Minibinder substitutions against a bacterial GIY-YIG domain-containing protein

The target was a GIY-YIG domain-containing protein from bacteria.

Target sequence: MSRNYNFYVYIMASSSGTLYIGVTNSLERRVVEHKNDLIEGFSKQYQCHRLVYYEQYNDIRNAIAREKQMKNWGREKKENLTRTMNPKWVDLSAGWLNLKGIPRLATLARNDTRVG

Starting binder sequence: QPMTEEQILQELLSRIFAIWEEGVEAGLSLETIMRRIRRAIRAVPLEKVRKSKDVKELEERIRDHYPEEAALAAQ

Predicted structure:
Amino acid sequence: MSRNYNFYVYIMASSSGTLYIGVTNSLERRVVEHKNDLIEGFSKQYQCHRLVYYEQYNDIRNAIAREKQMKNWGREKKENLTRTMNPKWVDLSAGWLNLKGIPRLATLARNDTRVG
Amino acid sequence: QPMTEEQILQELLSRIFAIWEEGVEAGLSLETIMRRIRRAIRAVPLEKVRKSKDVKELEERIRDHYPEEAALAAQ
Repeated sequence: MSRNYNFYVYIMASSSGTLYIGVTNSLERRVVEHKNDLIEGFSKQYQCHRLVYYEQYNDIRNAIAREKQMKNWGREKKENLTRTMNPKWVDLSAGWLNLKGIPRLATLARNDTRVG
Repeated sequence: QPMTEEQILQELLSRIFAIWEEGVEAGLSLETIMRRIRRAIRAVPLEKVRKSKDVKELEERIRDHYPEEAALAAQ
């Protein structure tokens, strides 16, 4: 019997509207890393700090396939999907940093003995 | 704790993904990350799982994605 595994396909957005699609096994940690500009590349360059969409999967293969599918879409299709969960385009992670404290989360994101 | 071949495969894929995520977060080179991944694969006694197309595909995607995000950290 399968164990429960948690993988997330997620979309981060910048204030200018740039979309970043990723896969992670710890959504809270990865979002904090994005908000602190710890994810190099397009996310840091465009400051993709707002979590606007996510999907959960129990099998990494399915999460990766979904990520690939979504990355092949044009922007309109990505936005249409996002609005099914987040019609107001709000930051779905609002308040996560307040619950865990920024200095602790930044330290944990680097050398954490716990995930989530 | 009986594990099916499919459960063993899913656990290995999950471990491979975690090694990659933690390694990129820690700023490890691709070489170090792949070395740890290969060690995890070798630790699985079932050759069929070690050589599965799903394991090979995940390794290839990790390699292909690494240059975009972690290459600067490895330089």

All structures and effects described here were computed predictions, and none was confirmed by experiment.

1. E21N replaced Glu21 in the binder's first helix, which lay against the target's Thr24, hydrogen-bonded to it and to the Asn25 backbone, and formed a salt bridge with Arg30. The variant was expected to be a weaker binder than the starting design. In a shifted pose, Asn21 touched Asn25 and hydrogen-bonded to Arg30, but was probably too short to take over glutamate's role.

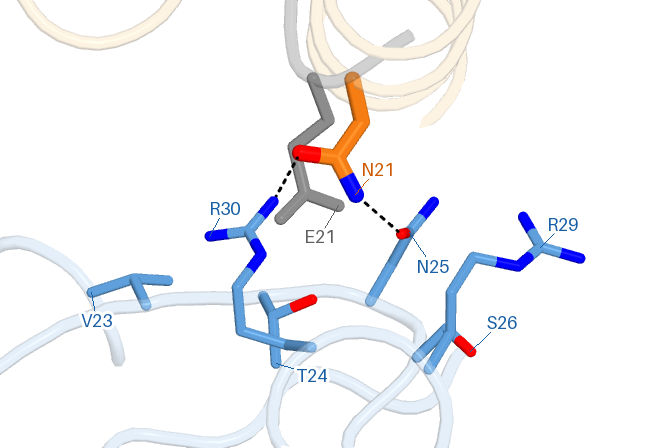
E21N near target Thr24, Asn25 and Arg30, with the old side chain gray, the new one orange and target residues blue. Each close-up shows one of several predicted models, with close polar atoms joined by dashes; the text goes by what most predictions agree on, which may be fewer bonds.

2. L9H changed a first-helix leucine that only grazed the target's Arg61. Weaker binding was predicted. His9 gained a hydrogen bond to that arginine, so the contacts did not explain the decline.

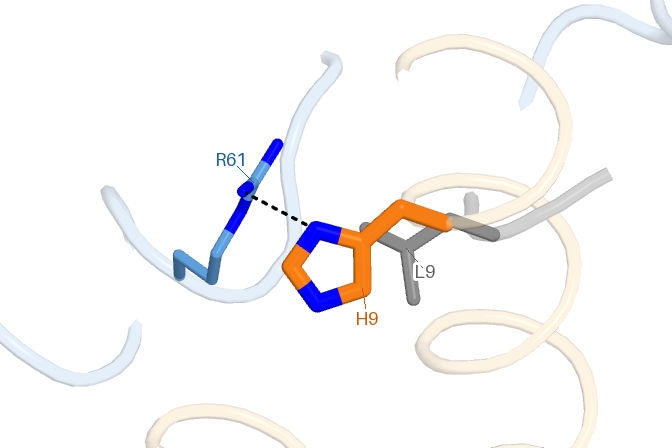
L9H beside target Arg61.

3. S14Q lengthened a first-helix residue resting on the target's Tyr5 and Phe7. Predicted binding was about the same, and Ser14 stayed. Gln14 met the same two rings, suggesting room for a longer polar side chain. Elsewhere, binder Glu21 gained a hydrogen bond to target Asn25, while binder Gln10 lost contact with target Asp59.

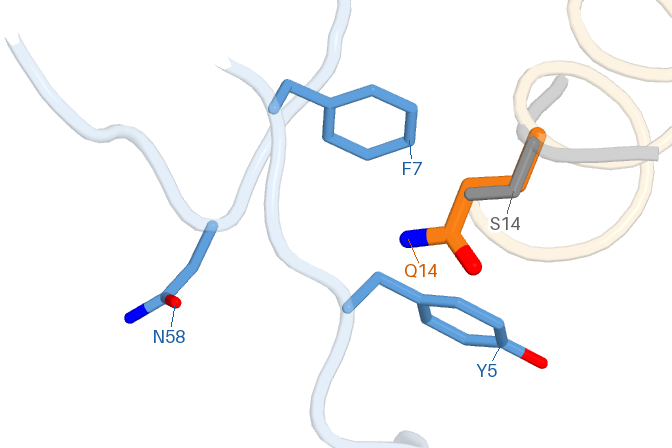
S14Q with target Tyr5, Phe7 and Asn58.

4. R61D reversed the charge of the binder's own Arg61, in the fourth helix, which lay on the target's Ile64 and paired with Glu67. This design was expected to be a much weaker binder. It could not be placed reliably on the target. A short acid would plausibly cover little of Ile64 and repel Glu67.

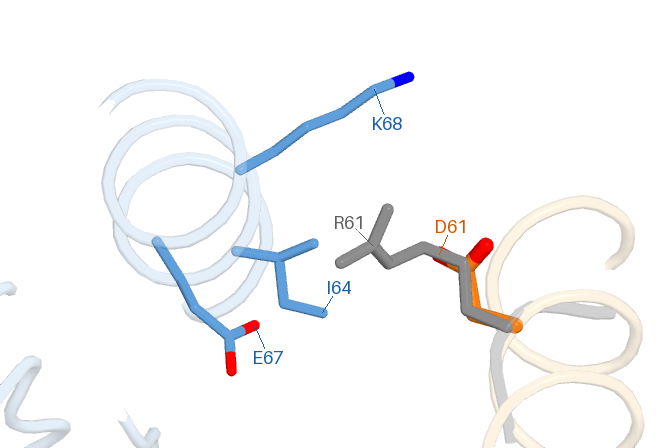
R61D laid onto the earlier design's pose, with target Ile64, Glu67 and Lys68.

5. L13Y put an aromatic ring in place of Leu13, a first-helix residue that leaned on the target's Arg61. Expected binding fell sharply. The modelled complex was too uncertain to read contacts from, though tyrosine may have been too bulky for the space.

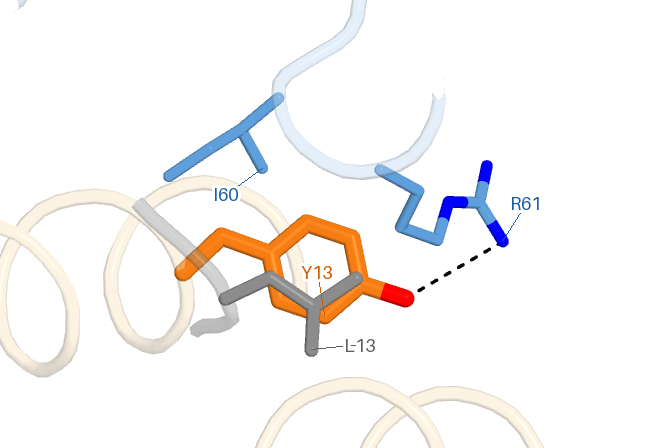
L13Y with target Ile60 and Arg61.

6. E21Q put an amide in place of the binder carboxylate that engaged the target's Thr24, Asn25 and Arg30. The result was expected to bind about as well as the running best, and was not adopted. Gln21 made only a hydrogen bond to Arg30, so the contacts left this tolerance unexplained. Keeping glutamate's length may have helped.

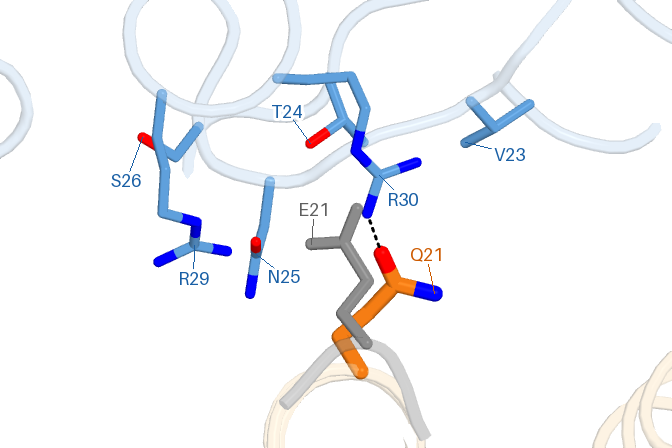
E21Q among target Thr24, Asn25 and Arg30.

7. E6W replaced a first-helix glutamate that formed a salt bridge with the target's Arg61 but also sat near the like charge of Asp59. The prediction was for a weaker binder. Trp6 merely brushed both residues, although binder Gln10 picked up contact with target Tyr5. The salt bridge was probably worth more than relief from the repulsion.

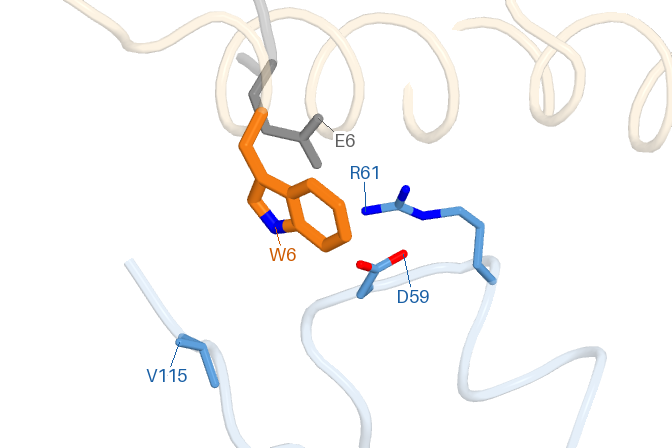
E6W with target Asp59, Arg61 and Val115.

8. E21I placed a branched hydrocarbon where binder Glu21 had bonded to the target's Thr24, Asn25 and Arg30. A far weaker binder was expected. Ile21 hardly reached Asn25, and binder Arg61 came close to the like charge of target Lys71. A side chain unable to hydrogen-bond seemed poorly suited to this polar patch.

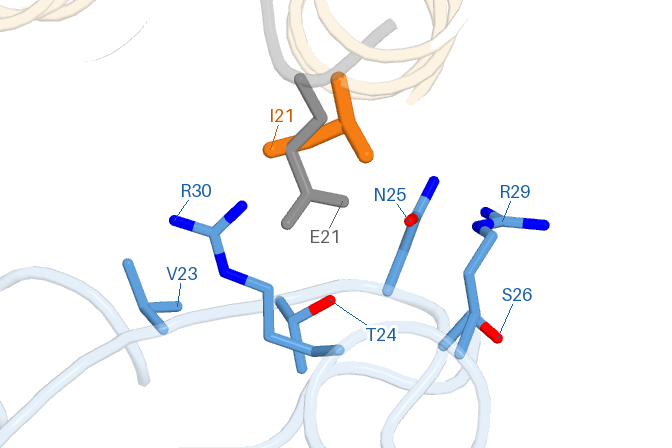
E21I with target Thr24, Asn25 and Arg30.

9. L13M exchanged the binder leucine lying against target Arg61 for flexible, unbranched methionine. Despite the similar hydrophobicity, the variant was expected to bind much more weakly. Again no dependable pose emerged. Taken with tyrosine, this suggested that leucine's particular shape mattered.

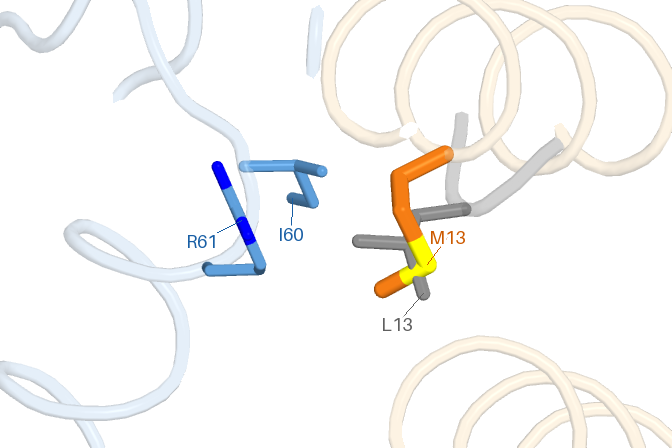
L13M beside target Ile60 and Arg61.

10. E25S shortened Glu25 in the binder's first helix, which formed a salt bridge with the target's Arg29 but pressed against the similarly charged Glu33. This variant was expected to be a stronger binder and became the running best. Ser25 hydrogen-bonded to both residues. Its neutral hydroxyl, able to donate and accept, probably removed the repulsion while keeping a link to the arginine.

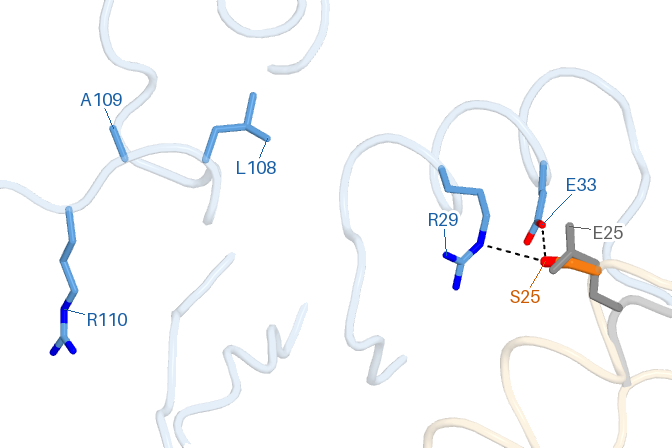
E25S with target Arg29 and Glu33.

11. R61Q, made on the design now carrying Ser25, neutralized the binder arginine that contacted the target's Ile64 and Glu67. It was expected to give a weaker binder than the running best. Gln61 still lay on Ile64 but offered Glu67 nothing in place of the salt bridge, which likely accounted for the loss.

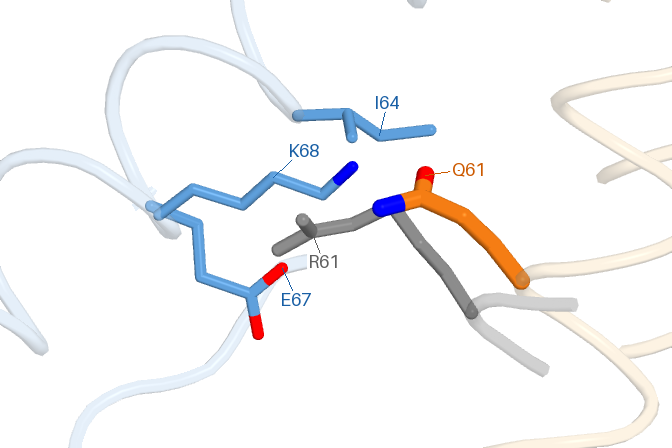
R61Q with target Ile64, Glu67 and Lys68.

12. F17L removed the first-helix ring that nestled among the target's Phe7, Val23, Thr24, Asn25 and Ile60. Predicted binding dropped steeply. The variant had no trustworthy placement on the target, perhaps because the smaller leucine could not cover this largely hydrophobic patch.

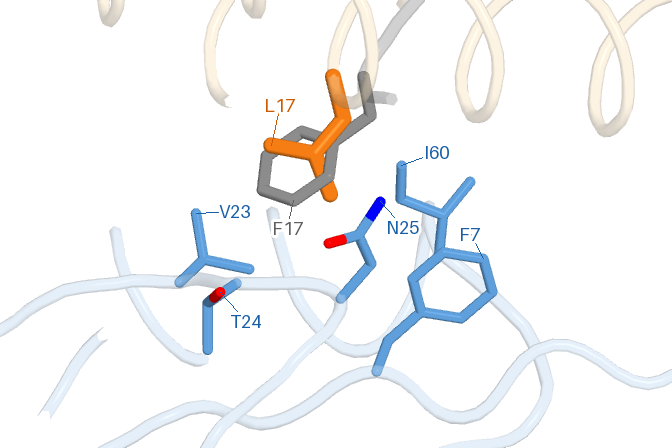
F17L amid target Phe7, Val23, Thr24, Asn25 and Ile60.

13. E21Q was tried again, now alongside Ser25. In this background, binder Glu21 formed salt bridges with both Arg29 and Arg30 of the target, besides its contacts with Thr24 and Asn25. This time the variant was expected to be a weaker binder. Gln21 held only a hydrogen bond to Arg30, the pose moved, and binder Glu11 settled against target Tyr5. With Glu25 gone, the charge at position 21 probably mattered more than in step 6.

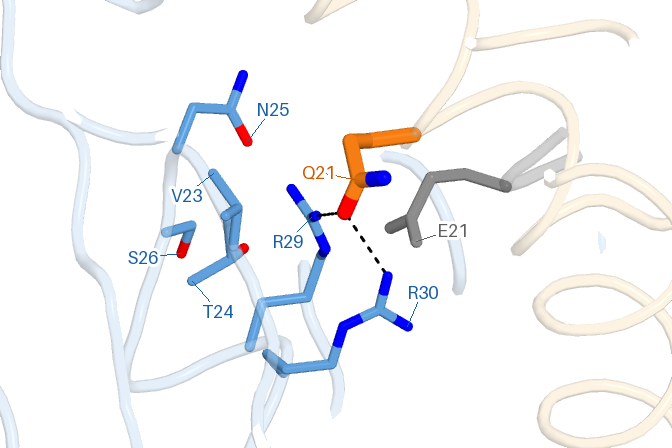
E21Q with target Thr24, Asn25, Arg29 and Arg30.

14. W was the next residue tried at binder position 21: E21W replaced the glutamate linking the target's Thr24, Asn25, Arg29 and Arg30 with a large indole. The expectation was a much weaker binder. Trp21 lay against Thr24 and Arg30, and binder Ser14 gained contact with target Phe7. Packing apparently could not make up for the missing hydrogen bonds and salt bridges.

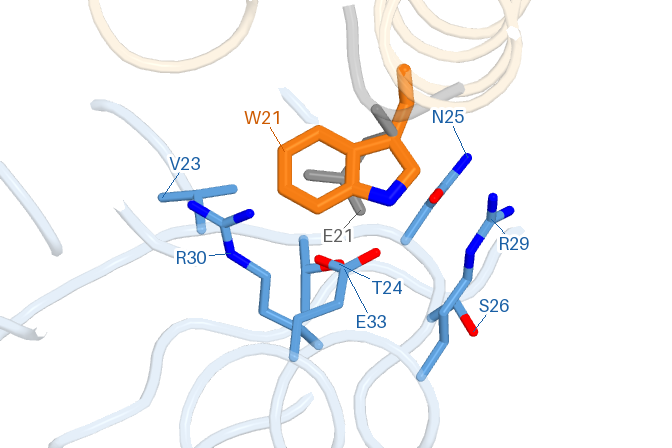
E21W with target Thr24, Asn25, Arg29 and Arg30.

15. R61Y substituted tyrosine for the binder arginine that rested on the target's Ile64 and paired with Glu67. The design was expected to be a stronger binder, and it became the running best, carrying both Ser25 and Tyr61. Tyr61 packed against both target residues and hydrogen-bonded to Glu67. Covering Ile64 while still bonding to Glu67 seemed to matter more than positive charge, which also fitted the aspartate and glutamine results.

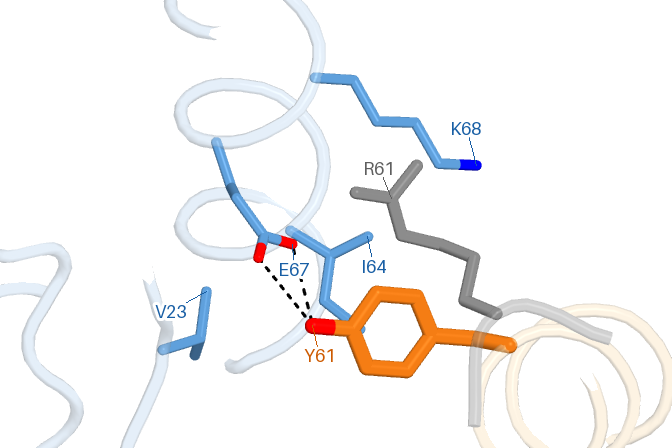
R61Y with target Val23, Ile64, Glu67 and Lys68.

16. E11G removed a first-helix side chain that lay along the target's Arg3 and formed a salt bridge with it. Expected binding was essentially unchanged, so Glu11 remained. Gly11 only skimmed target Tyr5. The ion pair, on a loop near the target's N-terminus that may be mobile, apparently contributed little.

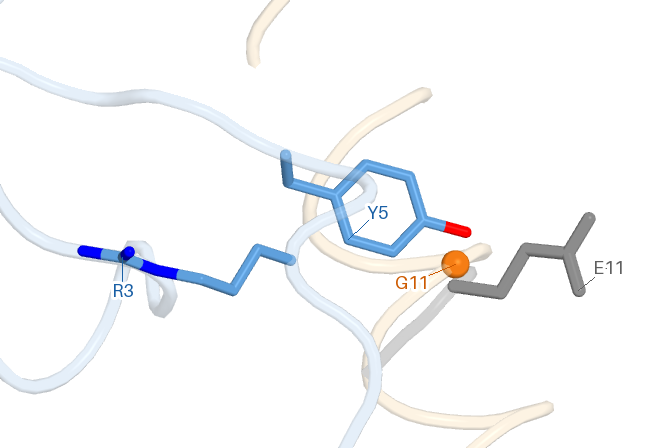
E11G with target Arg3 and Tyr5.

17. D54G took away a fourth-helix aspartate that contacted the target's Arg61 and paired with its charge. The variant was expected to be neither a stronger nor a weaker binder, and the running best stood. Gly54 made no persistent target contact, the pose shifted, and binder Glu21 gained a hydrogen bond to target Asn25. That gain may have offset the lost salt bridge.

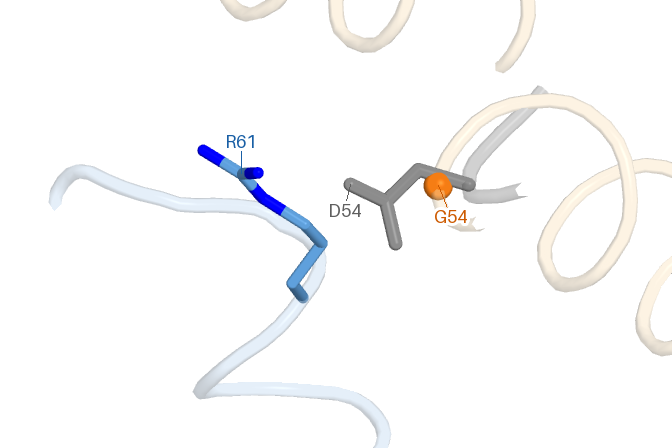
D54G beside target Arg61.

The best design overall came from step 15 and combined E25S with R61Y. It had a confidently modelled interface and was expected to be a much stronger binder than the starting design.

Final binder sequence: QPMTEEQILQELLSRIFAIWEEGVSAGLSLETIMRRIRRAIRAVPLEKVRKSKDVKELEEYIRDHYPEEAALAAQ

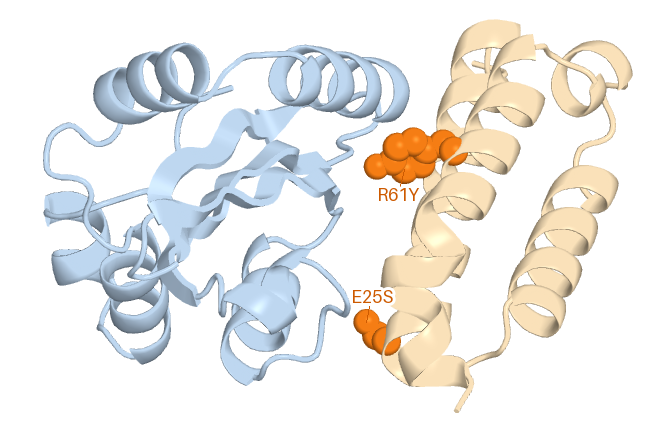
The whole final complex, with the target pale blue, the binder pale orange and the side chains that differ from the start as orange spheres.

The predictions favored a first helix anchored by Phe17 on the target's patch around Phe7, Val23 and Ile60, and by Leu13 against target Arg61. Even conservative hydrophobic replacements at these positions were very costly. At binder position 21 they favored glutamate, with the reach and charge to engage target Thr24, Asn25, Arg29 and Arg30. Glutamine was tolerated only while Glu25 was present, and asparagine, isoleucine and tryptophan all fared worse.

Binder position 25 did better with a small neutral hydroxyl than with an acid next to target Glu33. Position 61 did best with tyrosine, which covered target Ile64 and bonded to Glu67, and worst with aspartate. Glu6 and Leu9 were preferred to tryptophan and histidine, respectively, whereas binder positions 11, 14 and 54 each tolerated the one substitution tried. Overall, the predictions favored preserving the hydrophobic fit and the salt bridges from Glu6 and Glu21, while keeping the binder's acids away from the target's Glu33 and Glu67.